Fitting a helical minibinder to a CdiI immunity protein

A protein surface that mixes exposed aromatic rings with acidic side chains and small polar groups poses a problem of balance. A partner gains by covering the rings, but every polar group it buries along the way loses water and needs something in return. The site considered here is such a surface, on a CdiI immunity protein domain-containing protein from Amycolatopsis, and the partner is a helical minibinder of 81 residues.

Target sequence: MSGDFIIDPRGKRDLGFLDWSPSRGMLHRVLEFVADEVEDPELAADLRDFVAGNYAFLSLSSYSEAQGAEIMRVIREKLPAAVEEWFPGDEGARQNIAELVEMVEEAEAAPSE

Starting binder sequence: MTARKFMRMLRRIAERNISWVENEPLTKKQKDRLLDELADVVAIFERYRDAIEEQVGDEPEFQRFVQFMDDVEAFIERNRQ

Backbone model:
Amino acid sequence: MSGDFIIDPRGKRDLGFLDWSPSRGMLHRVLEFVADEVEDPELAADLRDFVAGNYAFLSLSSYSEAQGAEIMRVIREKLPAAVEEWFPGDEGARQNIAELVEMVEEAEAAPSE
Amino acid sequence: MTARKFMRMLRRIAERNISWVENEPLTKKQKDRLLDELADVVAIFERYRDAIEEQVGDEPEFQRFVQFMDDVEAFIERNRQ
Repeated sequence: MSGDFIIDPRGKRDLGFLDWSPSRGMLHRVLEFVADEVEDPELAADLRDFVAGNYAFLSLSSYSEAQGAEIMRVIREKLPAAVEEWFPGDEGARQNIAELVEMVEEAEAAPSE
Repeated sequence: MTARKFMRMLRRIAERNISWVENEPLTKKQKDRLLDELADVVAIFERYRDAIEEQVGDEPEFQRFVQFMDDVEAFIERNRQ
């Protein structure tokens, strides 16, 4: 019943890609939020299709660099406040989302190529 | 992430999709998406293969995983129409 969200920073020096493995429900909730916040309408539609199709595996390498960057920006900038609203007082949910944000920050810090 | 953890993660993702394709009524769109996800798993393995092999290339689990990736490719080919 888990989902997998993969950030592949495109580095090849070691096993540096990042896998966030929440419940499928949490993955879908995050992706619905991201779909509401991104400005690219094709990206928003694709993320909503992912949720509607009940899929469980999303890799950012399936998107353009610009689309992946927009997803990561929304997660880093907007998701922490949203999770406090969704799950006030739920330390487990907060930690789960904090892990995703840390992954995004690590991926953004990684050198391209 | 260790090479063993990496291989086991890819196997888990692939086995989930294989089970879906084999056991659920799917539209063509859904089936094609799940097969595309399997192709992505194979592509990810190929990208990191050298790093994995450097760490665990002499372990039986690595050889079993290489065979599993070949099986996934064959599964994809059988299931595209």

The structures and outcomes are all computed, so each verdict reflects a modelled interface and not a laboratory measurement. Each step makes one or two swaps in the binder and is compared with the baseline, the best design up to that point. Swaps carry forward only when the variant becomes the baseline.

Step 1 combines R33F and I52W, both in the binder's second helix. R33 lies against target F50 and Y55, and I52 against target L15. Predicted affinity decreases sharply. The variant cannot be placed reliably on the target, so there are no new contacts to show whether the lost charge or the added bulk is responsible.

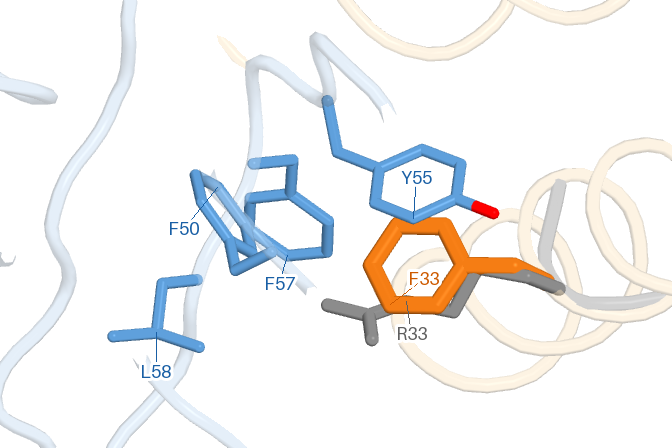
R33F laid onto the baseline pose near target F50, Y55 and F57, with the old side chain gray, the new one orange and target residues blue. These views use one predicted model apiece and draw its polar contacts as dashes; some don't hold up in repeat predictions, and the text doesn't count them.

Step 2 makes E37R and Y48H in the same helix. E37 rests on target F57, while Y48 hydrogen bonds to target D8 and the G11 backbone and touches L15 and F17. Predicted binding is much weaker, and no dependable complex emerges. Either the charge reversal or the shorter reach of histidine could be the cause.

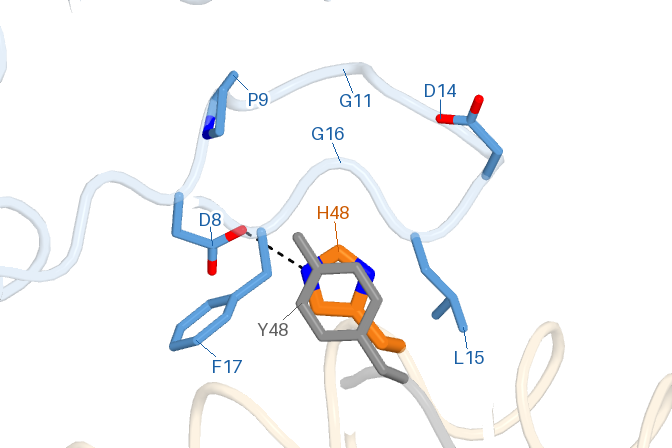
Y48H beside target D8, G11, L15 and F17.

In step 3 the swaps are F6L and I13K, in the first helix. F6 covers target L15 and F17, and I13 meets target D4 and F57. The pair is predicted to diminish binding greatly, leaving the binder's position uncertain. Lysine might pair with the aspartate, but its charge may sit poorly against the phenyl ring, and its effect cannot be separated from that of F6L.

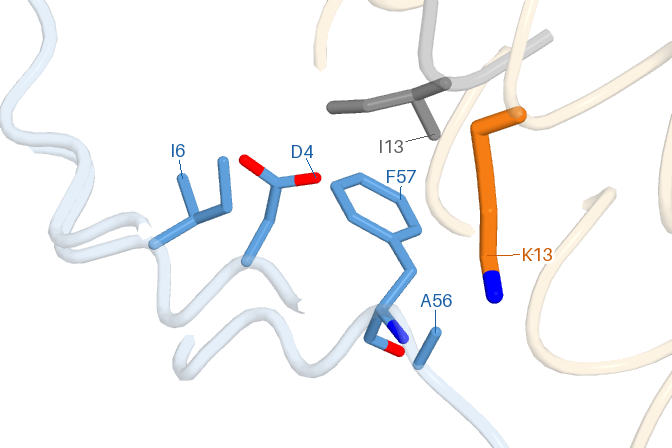
I13K with target D4, I6, A56 and F57.

Step 4 pairs F6H, at the contact with target L15 and F17, with I44A, at a second-helix residue that only grazes target I6 and F57. Predicted affinity falls steeply, again without a trustworthy structure. Both swaps reduce hydrophobic surface, which is a possible explanation.

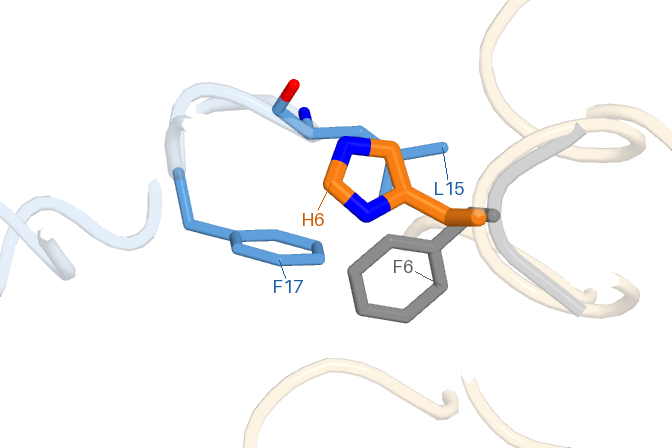
F6H laid onto the baseline pose beside target L15 and F17.

Step 5 introduces F6A and W20F, removing the ring that meets target L15 and F17 and shrinking the first-helix ring that meets target Y55. Predicted binding is essentially unchanged, and the baseline stays. A6 still reaches target F17, while F20 merely brushes target M1 and R24. Neither large ring appears indispensable, which suggests that losing F6 does not by itself explain steps 3 and 4.

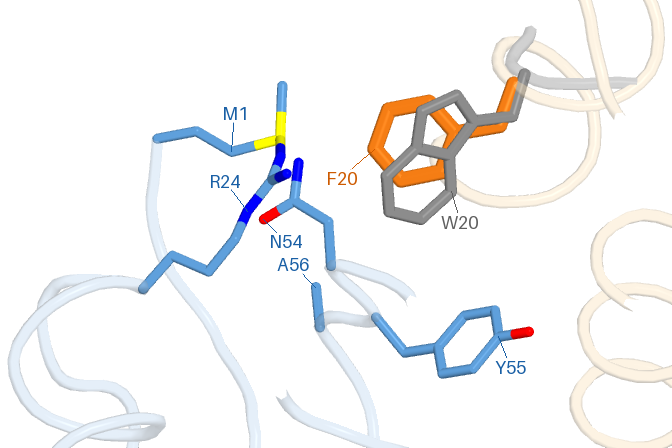
W20F among target M1, R24, N54 and Y55.

Step 6 makes L34R and I52A in the second helix, where L34 contacts target Y55 and I52 contacts target L15. The variant is predicted to bind more weakly. R34 hydrogen bonds to the backbone of target N54 but comes close to the positive charge of target R24, and A52 hardly reaches L15. Repulsion and lost packing plausibly outweigh the contacts gained elsewhere with target F57 and S61.

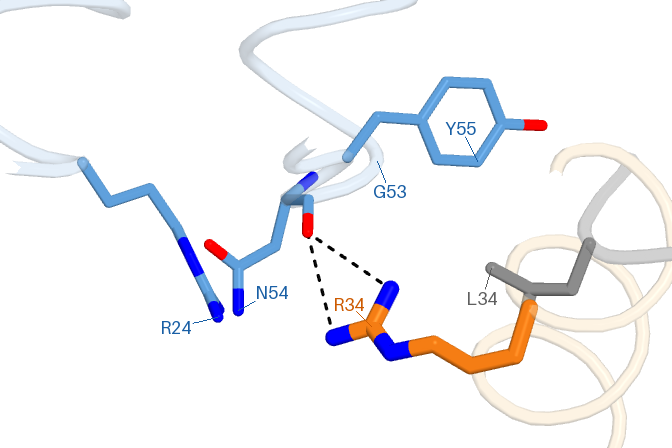
L34R near target R24, N54 and Y55.

Step 7 is the single swap E37Q, at the second-helix glutamate that lies on target F57, a strand residue. Predicted affinity increases greatly, and this variant becomes the baseline. Q37 keeps the packing and adds a hydrogen bond to the F57 backbone, while binder R33 gains a salt bridge to target D46. Glutamine has nearly the shape of glutamate, but it is neutral and can donate hydrogen bonds as well as accept them. It probably costs less to bury beside the ring and is a better partner for the strand's backbone.

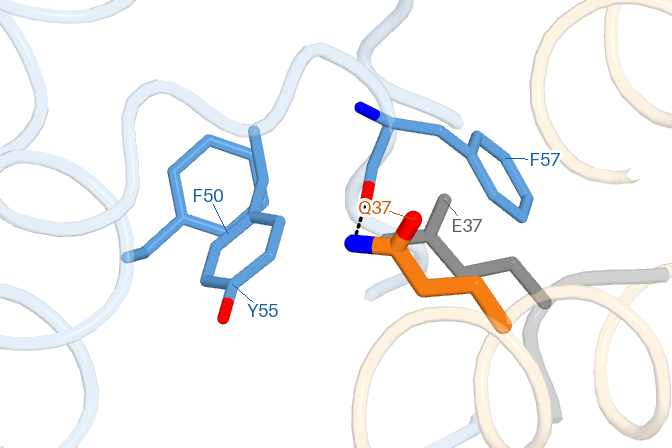
E37Q with target F50, Y55 and F57.

Step 8 tries D40E and E53R in the second helix. D40 has only glancing contact with target F57 and S62, and E53 has no lasting partner on the target. Predicted binding stays about level, so neither swap is kept. The longer E40 reaches target F57, S59 and S62 and hydrogen bonds to S61, while R53 remains unengaged. The cost of drawing a carboxylate out of water may cancel the added contacts.

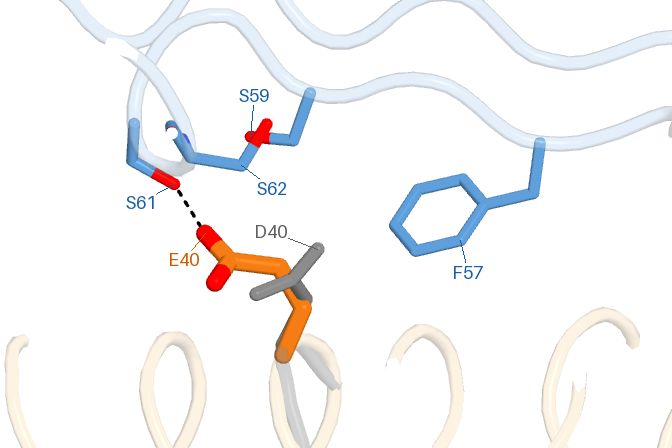
D40E beside target F57, S59, S61 and S62.

Step 9 brings I44F and D50E to the same helix. I44 lightly touches target I6, F57, S59 and S61, and D50 makes no steady contact. Predicted binding is greatly reduced. F44 presses against target I6 and D8, whereas E50 stays clear of the target. Suspicion therefore falls on the ring, which may be too bulky for this spot, although it is not tested alone.

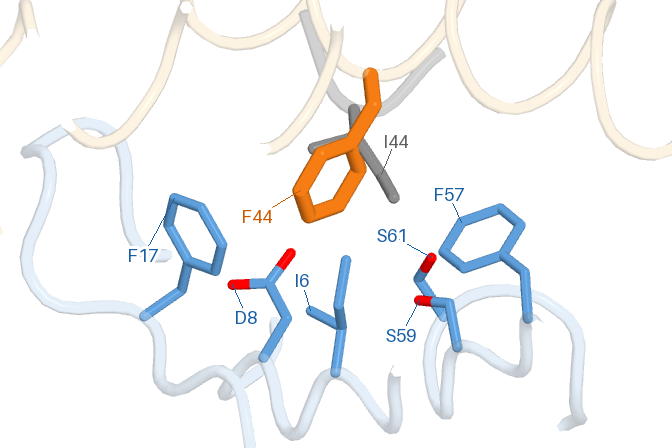
I44F among target I6, D8, F57, S59 and S61.

Step 10 combines F6P and R33L. In this baseline F6 touches target L15, and R33 pairs with target D46 while lying along F50 and Y55. The variant is predicted to bind far more weakly, and its placement is unresolved. Proline may disturb the first helix, and leucine cannot keep the salt bridge.

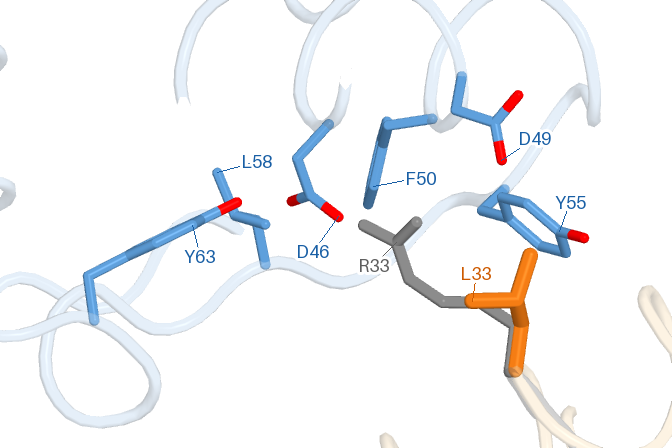
R33L laid onto the baseline pose near target D46, F50 and Y55.

Step 11 joins M9V to D40E. M9, in the first helix, contacts target I6 and D19, and D40 skims target F57 and S62. Predicted binding is stronger, and both swaps enter the baseline. V9 sits against target F17 and D19, and E40 meets target F57 and S59 and hydrogen bonds to S61, though binder R33 loses touch with target F50. Since D40E brings no evident gain in step 8, the compact valine is the likelier contributor, but the two may act together.

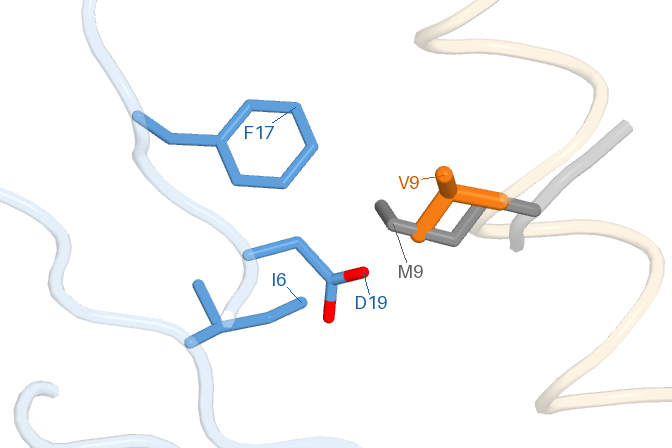
M9V with target I6, F17 and D19.

Step 12 makes I13W and R47H. I13 lies against target D4 and F57, and R47, in the second helix, forms a salt bridge with target D8. A large decrease in predicted affinity follows. W13 contacts target F57 and S59, but binder Q37, E40 and V41 all lose their packing against F57, as though the indole had crowded them out. H47 also gives up the salt bridge and only grazes target G11 and K12, so both swaps may contribute.

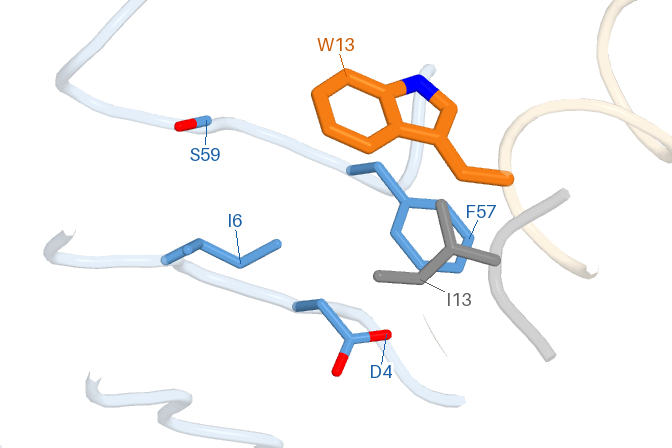
I13W near target D4, I6, F57 and S59.

In step 13 the swaps are R12T and E40D. R12, in the first helix, forms salt bridges with target D4 and D19, and E40 contacts target F57, S59 and S61. Predicted binding is reduced. T12 has no stable contact, and D40 loses the hydrogen bond and scarcely meets the surface. Given the level result between aspartate and glutamate in step 8, the missing salt bridges probably matter more.

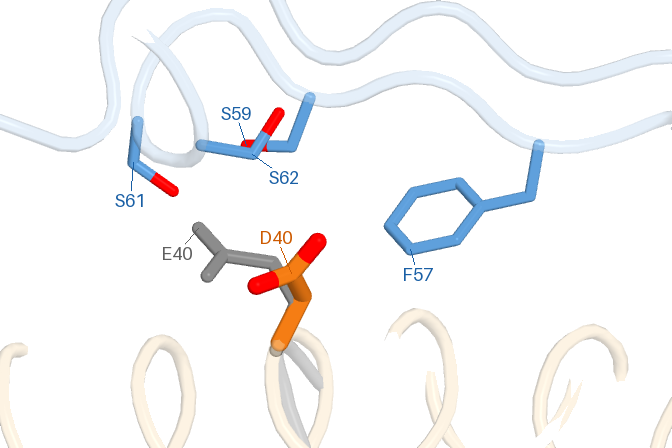
E40D beside target F57, S59, S61 and S62.

Step 14 pairs R33G with E40Q, replacing the arginine that meets target D46 and Y55 and the glutamate that hydrogen bonds to target S61. Together they are predicted to diminish binding. Both new residues make only faint contact, and binder K29 trades its salt bridge with target D49 for a backbone hydrogen bond with Y55. Lost charge pairing and the low helix propensity of glycine are reasonable explanations.

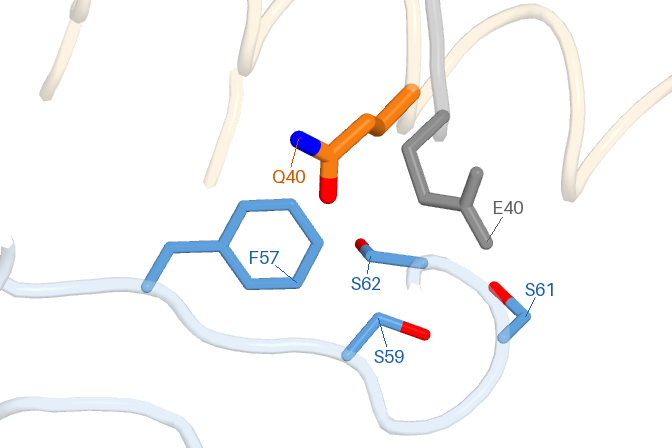
E40Q with target F57, S59, S61 and S62.

Step 15 introduces T2Y and E40L. T2, in the binder's opening loop, just brushes target L15, and E40 lies across target F57, S59 and S61. The variant is predicted to bind more tightly and becomes the baseline. Y2 rests on target G16 and F17, and L40 covers target F57, S59 and S62. Binder R47 gains a hydrogen bond to the backbone of target K12, while some packing against target D14 and L15 is lost. Each swap places more nonpolar surface against an aromatic ring, so either could help.

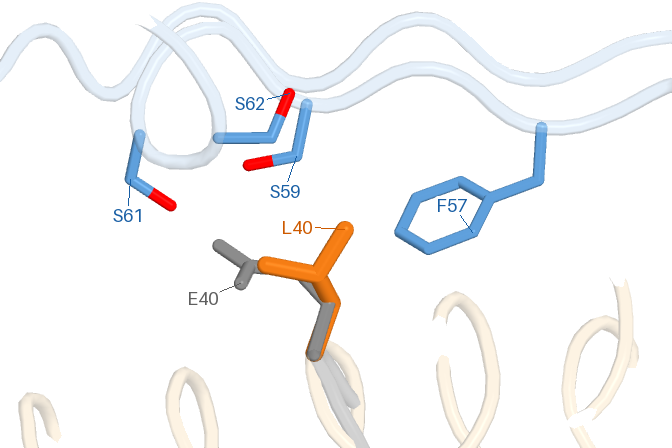
E40L near target F57, S59, S61 and S62.

Step 16 is V9I alone, adding one carbon to the residue that touches target F17 and D19. Predicted affinity decreases. I9 has the same partners, and the distant hydrogen bond from binder R47 to target K12 disappears. The local contacts do not explain the result, though space here may be tight.

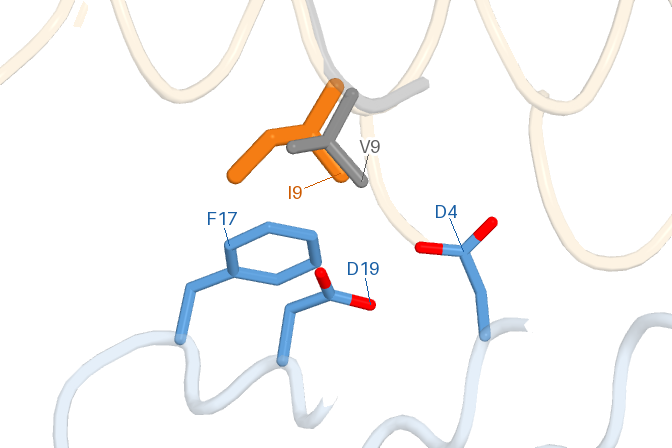
V9I beside target D4, F17 and D19.

Step 17 is L40E, returning glutamate to the place where leucine covers target F57, S59 and S62. Predicted binding is weaker. E40 recovers its hydrogen bond to target S61, while binder R47 loses its bond to target K12. This isolated swap shows that leucine is preferred in this background, probably because nonpolar cover for the ring is worth more than a hydrogen bond that requires partly burying a charge.

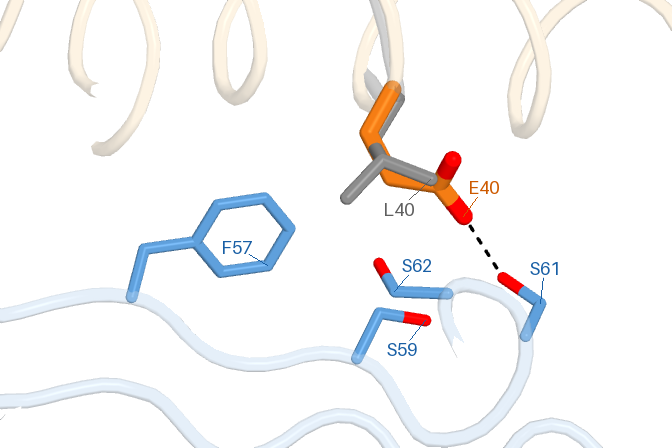
L40E with target F57, S59, S61 and S62.

Step 18 combines F6L and V9K. Both old residues touch target F17, and V9 also meets target D19. Predicted affinity drops markedly. L6 and K9 keep those contacts, and K9 adds a salt bridge to D19 and a hydrogen bond to target S21. Binder R47 and Y48 gain polar contacts with target D8, but binder R12 loses its own bridge to D19, and R16 leaves target A56. The lysine may be competing with R12 from a position better suited to a small residue, although F6L could share the blame.

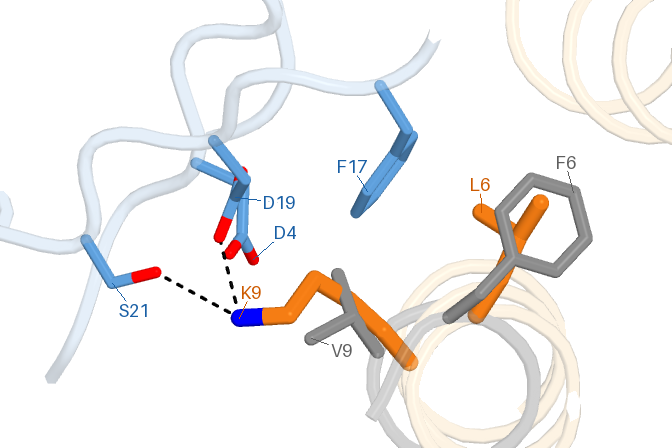
V9K and F6L among target D4, F17, D19 and S21.

The best design of the series is the one from step 15. It differs from the start by T2Y, M9V, E37Q and D40L, its interface is modelled with confidence, and its predicted binding is far stronger.

Final binder sequence: MYARKFMRVLRRIAERNISWVENEPLTKKQKDRLLDQLALVVAIFERYRDAIEEQVGDEPEFQRFVQFMDDVEAFIERNRQ

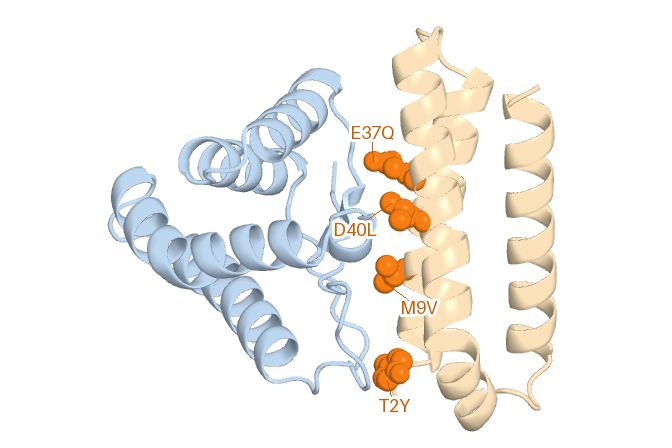
The whole final complex, with the target pale blue, the binder pale orange and the side chains that differ from the start as orange spheres.

The predictions favor a binder that surrounds target F57 with uncharged side chains of moderate size: I13, Q37, L40 and V41. Single swaps support an amide at binder position 37, where it can bond to the target backbone, and leucine over glutamate at 40. Near target F17, they support valine over the slightly larger isoleucine at binder position 9. Binder Y2 adds contact there, though its separate worth is uncertain, and W20 and L34 cover target Y55.

Around these patches, the predictions favor basic residues facing the target's acids, with binder R12 and R16 at target D4, R12 also at D19, K29 at D49 and R33 at D46. Binder R47 and Y48 hydrogen bond to the backbone of the target's loop. The cautions come mostly from paired swaps and are less certain: avoid large rings at binder positions 13 and 44, positive charge at 9, 13, 34 and 37, helix-breaking residues, and removal of the arginines at 12 and 33. An extra hydrogen bond or salt bridge does not guarantee better predicted binding, especially when it buries a charge or displaces an existing partner.